# Shaping a minibinder for a LAGLIDADG domain protein

The surface this binder covers combines the side of a helix, a long loop rich in aromatic residues and prolines, and neighbouring strands and loops. It belongs to a homing endonuclease LAGLIDADG domain-containing protein from Chloroflexota.

Target sequence: MTPSEVLRSITEFVGYCEEGNDLKALNEAAIILSPNDDDFFRDLNNSTNRVIQEIEVSSRVTGRTATDDHGTRWIILTESDFISLVSLIDKFSMRISELNLGPRMIAAVFKGNFRGTKSYWICNYRTSRYYPFVPTGSNQRDYETETGIAEMFSFHGIPVESPQHWYPLWNAPL

Starting binder, 82 residues forming two helices: MSEEEKKLKEEMEKLYFDLRVLNRQYRRALKRKRKSEKKGKDTSDIEKEIEEIKQERREVKGKLREVAAQLQEIYYSHFFHR

Modelled complex:
């Protein structure tokens, strides 16, 4: 599978599972970047808005940015439709790659709900594999729910990270 | 990769695998309990089994927390800097 095909694989999984109420996608996603000296990172808000305009998205798309405690940059995008949201993230990623900033992309993060529990579904750009992250507060995570989500990913043909690479994203800004 | 790092990563893999097995056992025990309740049968043995599985899951989670804490530097380096 290509990186784009892996990224988009989450849409087929979510669409399949929503009928059973096991998994529900929310309308917010992010791209995590490791910044460098490129002008893109000097005014990340402006750069984000410019890319949004270039990819000709609907007026309902919004973007915001954040910097976490490690200095990592987050581009956070909102859509009302999950399939459109995944497509938006993919197009944004391709535009970043066209700017020769592909190596700066760490992961795509989709927010969802699994059986009533908030979860994050994280696609590592370096491995093109997904892993789940289910924070429960105070630097705690729900390992049982994470394991269940990963089994569902595998059952539906989504490439899954080895658990030794399920890095926690504490204090994710979405 | 150091021998210590390799051991910790292998332990992490094993612990997540153990948790997956325990989660499957838990789901099966819950199903058996519901089936016995519908038939009006005694469930005390099944309930004891469920509690033992829950205790084993707590132990695995404690070990996962310990191993993850020891891998914190490596997680950060691999995820954010490579």
């Amino acid at each position: 599978m290509t990186p784009s095909e892996v990224l988009r694989s989450i849409t087929e999984f979510v669409g399949y599972c929503e009928e059973g109420n096991d998994l529900k996608a929310l309308n917010e996603a992010a791209i995590i970047l490791s910044p460098n000296d490129d002008d893109f990172f000097r005014d990340l808000n402006n750069s984000t808005n410019r890319v949004i305009q270039e990819i000709e998205v609907s007026s309902r798309v919004t973007g915001r940015t954040a910097t976490d405690d490690h200095g990592t940059r987050w581009i956070i995008l909102t859509e009302s439709d999950f399939i459109s949201l995944v497509s938006l993230i993919d197009k944004f990623s391709m535009r970043i790659s066209e700017l020769n900033l592909g190596p700066r992309m760490i992961a795509a993060v989709f927010k969802g709900n699994f059986r009533g529990t908030k979860s994050y579904w994280i696609c590592n750009y370096r491995t093109s594999r997904y892993y789940p992250f289910v924070p429960t507060g105070s630097n705690q995570r729900d390992y049982e729910t994470e394991t269940g989500i990963a089994e569902m990913f595998s059952f539906h043909g989504i490439p899954v990270e080895s658990p030794q690479h399920w890095y926690p994203l504490w204090n994710a800004p979405l | 990769m150091s021998e210590e790092e390799k051991k910790l990563k292998e332990e992490m893999e094993k612990l997540y695998f153990d948790l997956r097995v325990l989660n499957r056992q838990y789901r099966r025990a819950l199903k058996r309990k519901r089936k016995s309740e519908k038939k009006g049968k005694d469930t005390s043995d099944i309930e004891k089994e469920i509690e033992e599985i829950k205790q084993e899951r707590r132990e695995v989670k404690g070990k996962l927390r310990e191993v993850a804490a020891q891998l914190q530097e490596i997680y950060y380096s691999h995820f954010f800097h490579r």

All structures and outcomes here come from computation, with nothing measured. Each trial changes binder residues in the running best, initially the starting design, and is compared with it.

## Trial 1: threonine in place of Asn23, leucine in place of Tyr76, isoleucine in place of Phe79, tryptophan in place of Arg82

Tyr76 rests on target His70, and Phe79 on target Ile106, Tyr167 and Leu169. Asn23 grazes target Glu144 and Thr147, as Arg82 does target Arg126.

The result is a predicted loss, and the variant cannot be placed reliably. Removing two packed rings may be responsible, but no change is tested alone.

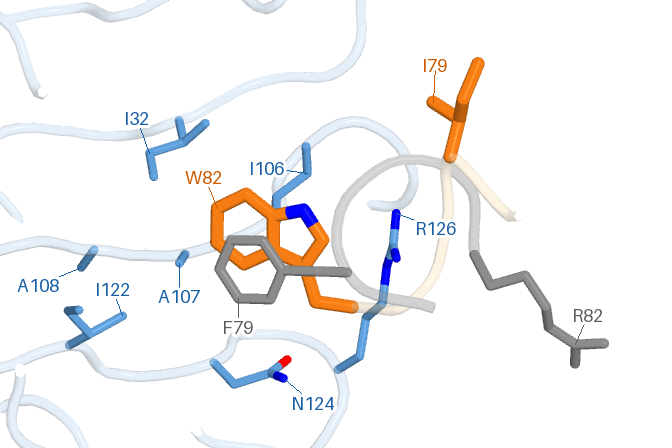
Isoleucine in place of Phe79 and tryptophan in place of Arg82, overlaid on the earlier pose near target Ile106 and Arg126, with old side chains gray, new ones orange and target residues blue. Here and below, any dashes link polar atoms that lie close in one sampled model; only those that persist from model to model count as bonds in the text.

## Trial 2: tryptophan in place of Arg27, phenylalanine in place of Leu64

Arg27, on the first helix, only brushes target Glu151, while Leu64, on the second, leans against target Tyr143.

Together the changes bring a predicted loss and an uncertain binding position. A phenyl ring may be too bulky for the space leucine fills, although the tryptophan could also be responsible.

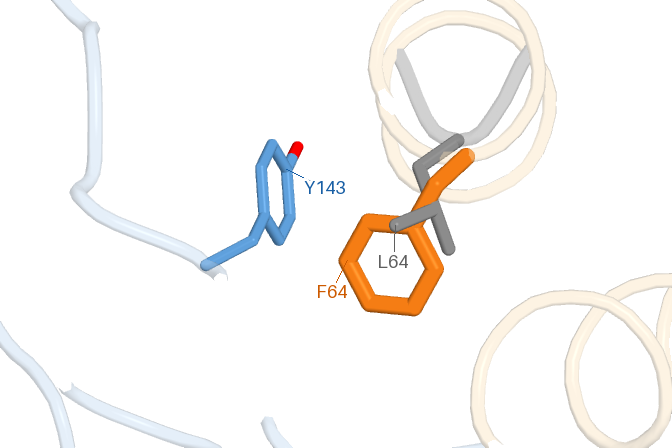
Phenylalanine in place of Leu64, overlaid on the earlier pose beside target Tyr143.

## Trial 3: arginine in place of Glu13, valine in place of Leu64, phenylalanine in place of Tyr75, methionine in place of Arg82

Tyr75 lies against target Gln164 and Tyr167 and hydrogen-bonds to the backbone of that glutamine. Leu64 meets target Tyr143, Glu13 skims target Pro163 and Gln164, and Arg82 just reaches target Arg126.

A predicted loss follows, without dependable contacts to inspect. Phenylalanine lacks the hydroxyl for the backbone bond, one possible cause among several.

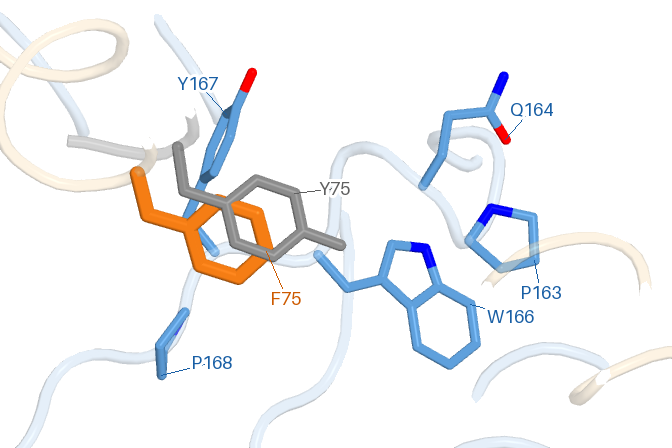
Phenylalanine in place of Tyr75, near target Gln164 and Tyr167.

## Trial 4: leucine in place of Glu13, methionine in place of Arg27, asparagine in place of Arg65, glutamine in place of Tyr75

Tyr75 bonds to the backbone of target Gln164. The others make glancing contacts: Glu13 with target Pro163 and Gln164, Arg27 with target Glu151, and Arg65 with target Tyr143.

This set gives a large predicted gain and becomes the running best. Leu13 settles against target Pro163 and Gln164, and Asn65 touches and hydrogen-bonds to target Tyr143. Gln75 keeps the backbone bond and the contact with target Tyr167, which binder Gln72 now also meets. Met27 has no lasting contact. Exchanging loosely engaged charges for closer-fitting side chains probably helps, though the credit cannot be divided.

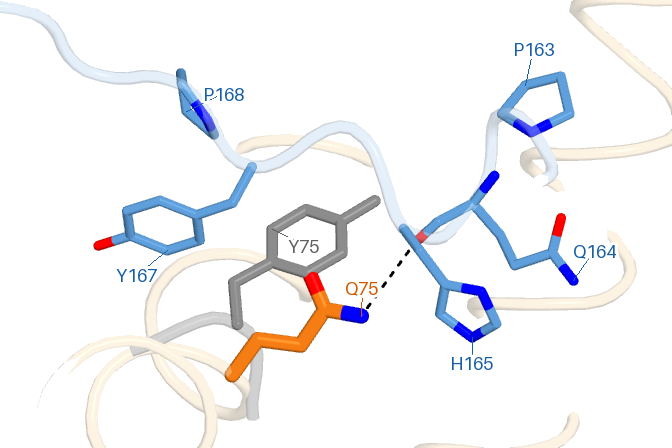
Glutamine in place of Tyr75, near target Gln164 and Tyr167.

## Trial 5: glutamine in place of Leu71, proline in place of Phe80

Leu71 lightly touches target Gln164. Phe80, at the end of the second helix, sits against target Thr72, Tyr167 and Leu169.

The predicted loss is large, and no trustworthy complex emerges. Proline removes both the aromatic ring and a backbone hydrogen-bond donor, so it may disturb packing and helix together.

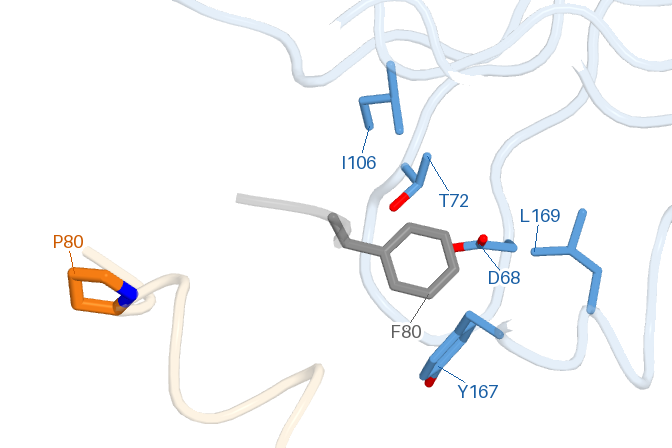
Proline in place of Phe80, overlaid on the earlier pose near target Thr72, Tyr167 and Leu169.

## Trial 6: asparagine in place of Tyr16, alanine in place of Arg20, proline in place of Phe80, glutamate in place of Arg82

Tyr16 nestles among target Tyr143, Pro163 and Trp166, and Arg20 forms a salt bridge with target Glu151. Phe80 covers target Thr72, Tyr167 and Leu169, while Arg82 bonds to the target backbone at Pro103 and Met105.

These changes produce a large predicted loss, leaving the binder's placement unresolved. They probably strip support from both helices at once.

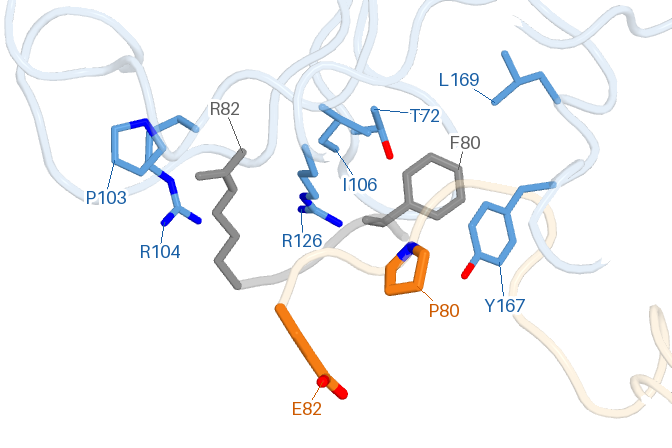
Proline in place of Phe80 and glutamate in place of Arg82, near target Thr72, Pro103 and Arg126.

## Trial 7: glycine in place of Arg82

The terminal Arg82 hydrogen-bonds to the backbone of target Pro103 and Met105, but lies near the like charge of target Arg126.

Predicted binding is essentially unchanged, so arginine stays. Gly82 hardly reaches target Arg126, which now bonds to the backbone of binder Phe79. That bond and relief from repulsion may offset the lost contacts.

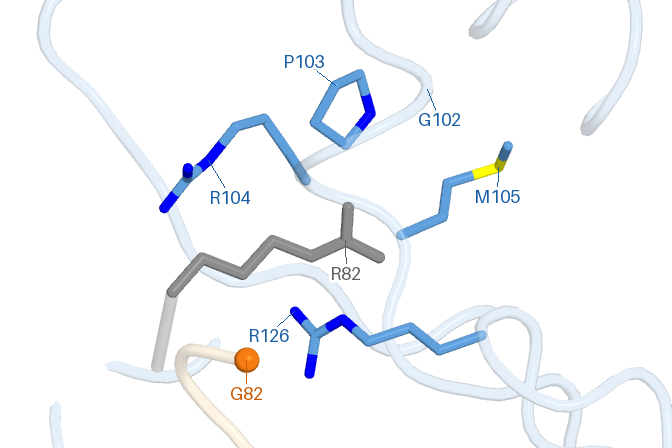
Glycine in place of Arg82, near target Pro103, Met105 and Arg126.

## Trial 8: tyrosine in place of Phe80

The ring of Phe80 lies across target Thr72, Tyr167 and Leu169.

One added hydroxyl yields a large predicted gain, and the change is carried forward. Tyr80 contacts target His70, Thr72 and Tyr167, and its backbone bonds to target Ser34. Binder His78 now engages target Arg126 and binder His81 meets target Ser34, while binder Arg82 leaves its like-charged neighbour and binder Asn65 loses its packing against target Tyr143. The benefit seems to come from a resettling of the binder's whole tail.

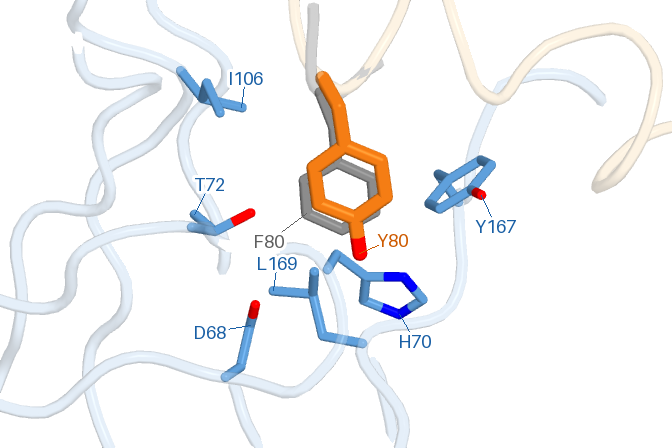
Tyrosine in place of Phe80, near target His70, Thr72 and Tyr167.

## Trial 9: leucine in place of Met12, leucine in place of Gln72, asparagine in place of Tyr76, tyrosine in place of His81

Met12 touches target Gln164, and Gln72 target Tyr167 and Pro168. Tyr76 hydrogen-bonds to target His70, and His81 to target Arg126 and the backbone of target Pro103.

The outcome is a large predicted loss, with no reliable docking. Disrupted hydrogen bonds around the tail are a plausible cause.

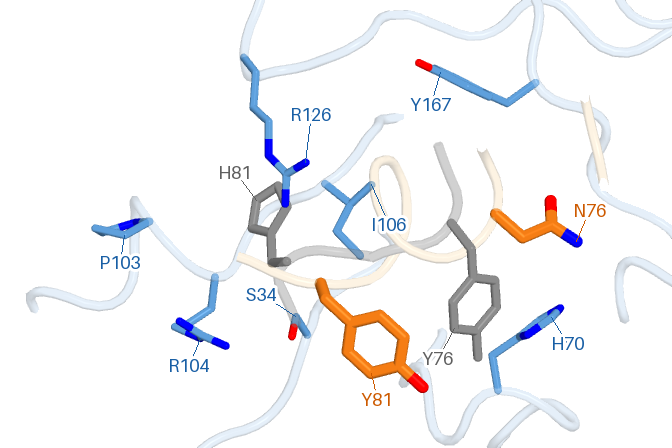
Tyrosine in place of His81 and asparagine in place of Tyr76, near target Ser34, His70 and Arg126.

## Trial 10: phenylalanine in place of Tyr16

From the first helix, Tyr16 reaches target Tyr143, Pro163 and Trp166.

The prediction stays about level, and tyrosine is retained. Phe16 touches the same residues, suggesting that the ring matters here and the hydroxyl adds little.

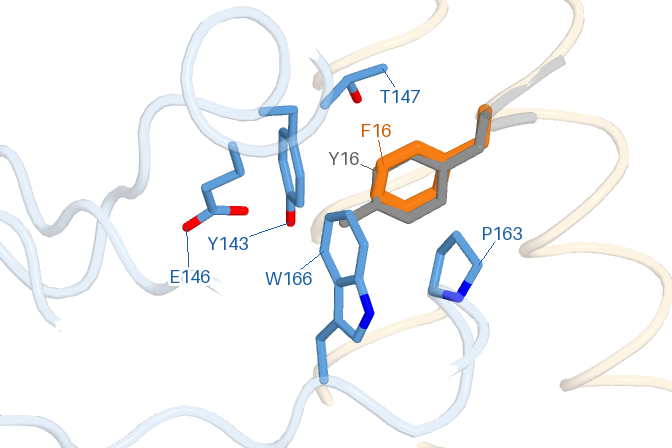
Phenylalanine in place of Tyr16, among target Tyr143, Pro163 and Trp166.

## Trial 11: lysine in place of Leu19, isoleucine in place of Ala68, tyrosine in place of His78 and of His81

Leu19 rests against target Tyr143 and Glu144, and Ala68 grazes the same tyrosine. Both histidines hydrogen-bond to target Arg126.

A large predicted loss results, and the modelled arrangement is unreliable. A charge at a packing position, or larger rings where the histidines fit, could each be costly.

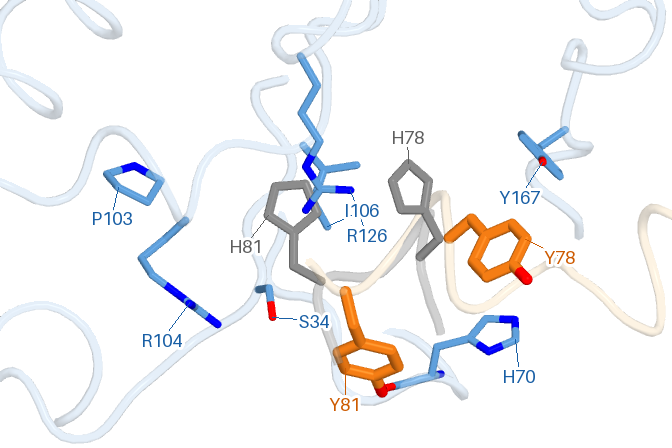
Tyrosine in place of His78 and of His81, near target Ser34, Pro103 and Arg126.

## Trial 12: arginine in place of Tyr80

Tyr80 presses on target His70, Thr72 and Tyr167, with its backbone bonded to target Ser34.

Arginine brings a predicted loss, despite keeping that bond and adding a salt bridge to target Asp68 and a hydrogen bond to target Thr72. It no longer packs against target Tyr167, and binder His78 and His81 lose contacts with target Arg126 and Ser34, respectively. New polar bonds apparently cannot replace the way tyrosine seats the tail.

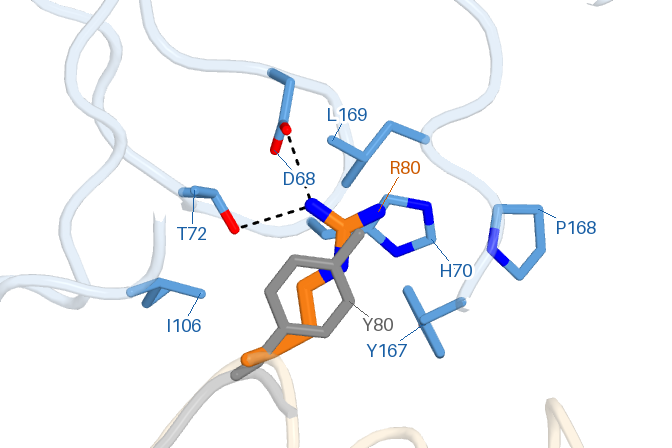
Arginine in place of Tyr80, near target Asp68, His70 and Thr72.

## Trial 13: glutamate in place of Lys9, valine in place of Asn23

On the first helix, Lys9 touches target Gln164 and hydrogen-bonds to target His165, while Asn23 scarcely meets target Glu144.

The pair earns a predicted gain and joins the running best. Glu9 keeps the same partners despite its opposite charge, and Val23 packs against target Glu144. That closer fit may explain the gain, but the charge reversal could contribute.

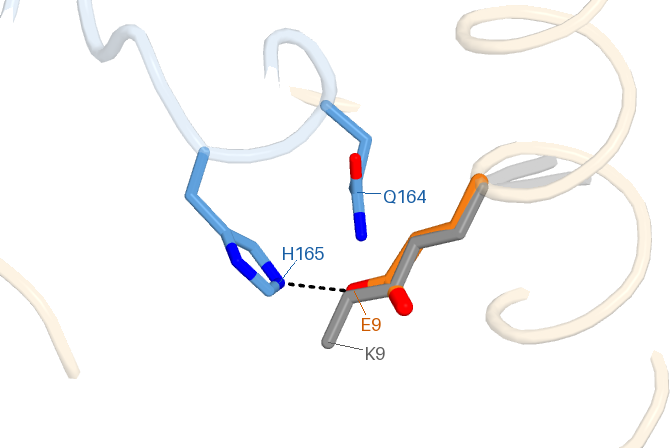
Glutamate in place of Lys9, beside target Gln164 and His165.

## Trial 14: arginine in place of Gln25, alanine in place of Lys61

Gln25 has no persistent partner on the target. Lys61, on the second helix, forms a salt bridge with target Glu144.

Here the predicted loss is large. Arg25 remains unengaged, and Ala61 merely brushes target Tyr143. Binder Asn65 gains a bond to target Gln140, but the tail loses bonds to target Ser34 and His70. The missing salt bridge is the likelier cause, though it is not isolated.

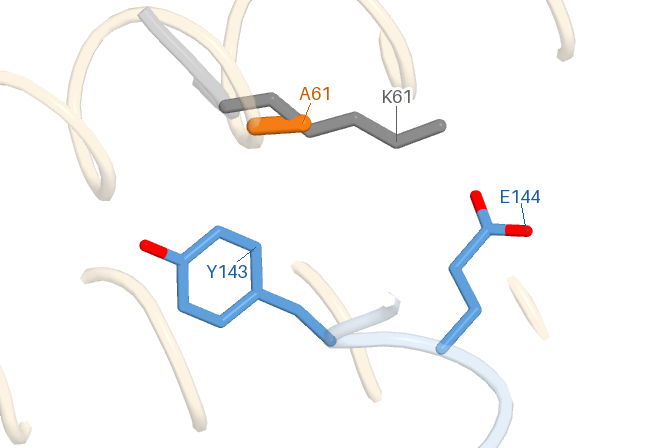
Alanine in place of Lys61, near target Tyr143 and Glu144.

## Trial 15: phenylalanine in place of Met12, glutamate in place of His78

Met12 contacts target Gln164, and His78 holds target Arg126 through both side chain and backbone.

Neither gain nor loss is predicted, and the running best stands. Phe12 additionally reaches target Pro163, whereas Glu78 keeps only the backbone bond and forms no salt bridge. Binder Tyr16 trades contact with target Trp166 for a bond to target Thr147, and binder Leu19 and Arg57 release target Glu144. These shifts may cancel.

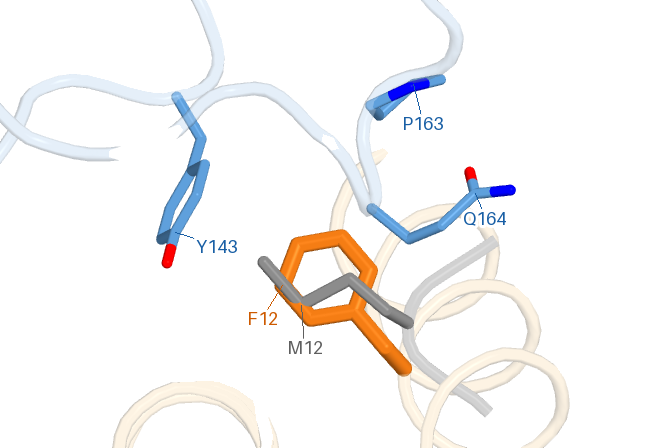
Phenylalanine in place of Met12, near target Pro163 and Gln164.

## Trial 16: isoleucine in place of Leu64

Leu64 offers a nonpolar surface to target Tyr143.

Predicted binding holds steady, and leucine is kept. Ile64 meets the same ring, so a similarly sized aliphatic side chain seems sufficient.

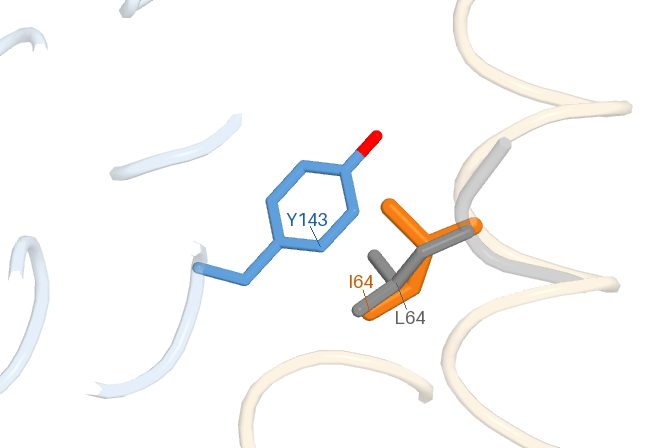
Isoleucine in place of Leu64, beside target Tyr143.

## Trial 17: phenylalanine in place of Leu64, histidine in place of Gln72, valine in place of Phe79, tyrosine in place of Arg82

Gln72 lies on target Tyr167 and Pro168 and hydrogen-bonds to target Trp170. Leu64 contacts target Tyr143, Phe79 covers target Ile106, Tyr167 and Leu169, and Arg82 bonds to the backbone of target His70.

The combination causes a large predicted loss and gives no credible pose. Crowding at binder position 64 or a gap at 79 might contribute.

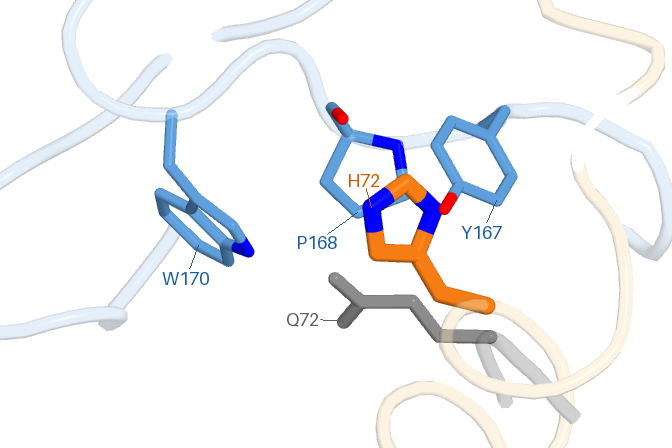
Histidine in place of Gln72, overlaid on the earlier pose near target Tyr167, Pro168 and Trp170.

## Trial 18: arginine in place of Lys61, phenylalanine in place of Leu64, methionine in place of His78, tyrosine in place of Phe79

Lys61 pairs with target Glu144, Leu64 with target Tyr143, and His78 with target Arg126. Phe79 occupies the nonpolar patch around target Ile106.

The prediction is a large loss, with the geometry in doubt. A hydroxyl could be hard to accommodate in that patch, but no contacts are available to single out a cause.

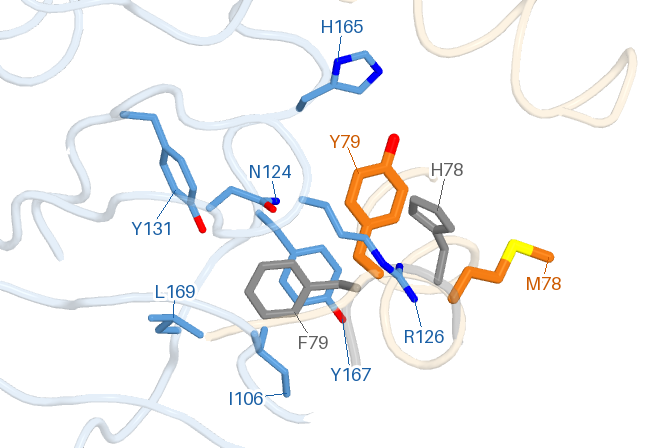
Tyrosine in place of Phe79 and methionine in place of His78, overlaid on the earlier pose near target Ile106, Arg126 and Tyr167.

## The overall best design

The best design carries the changes from trials 4, 8 and 13. It shows a large predicted gain over the start, with a confidently modelled interface.

Final sequence: MSEEEKKLEEEMLKLYFDLRVLVRQYMRALKRKRKSEKKGKDTSDIEKEIEEIKQERREVKGKLNEVAAQLQEIQYSHFYHR

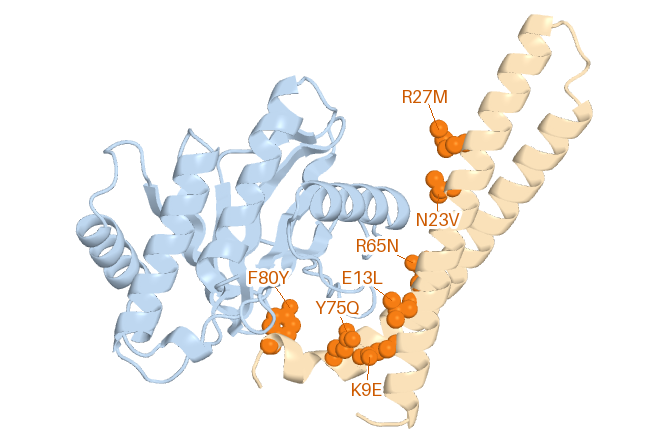
The whole final complex, with the target pale blue, the binder pale orange and side chains that differ from the start as orange spheres.

## What this target wants from a binder

The predictions most clearly favor tyrosine at binder position 80, against target His70, Thr72 and Tyr167, over phenylalanine or arginine. Nearby they favor keeping binder Tyr76, Phe79 and His81, although that evidence comes from grouped changes.

Around target Tyr143, the favored binder has an aromatic ring at 16, leucine at 19, leucine or isoleucine at 64, and a hydrogen-bonding asparagine at 65. Binder Lys61 and Arg20 supply positive partners for target Glu144 and Glu151, with binder Val23 packing alongside. The target loop from Pro163 to Trp170 is met by the binder's nonpolar Leu13 and hydrogen-bonding Glu9, Gln72 and Gln75.

The predictions argue against combinations that put proline at 80, phenylalanine at 64 or a smaller side chain at 79, or that remove the charge at 61. They favor close packing supported by polar bonds over a new salt bridge gained at the expense of a well-seated ring.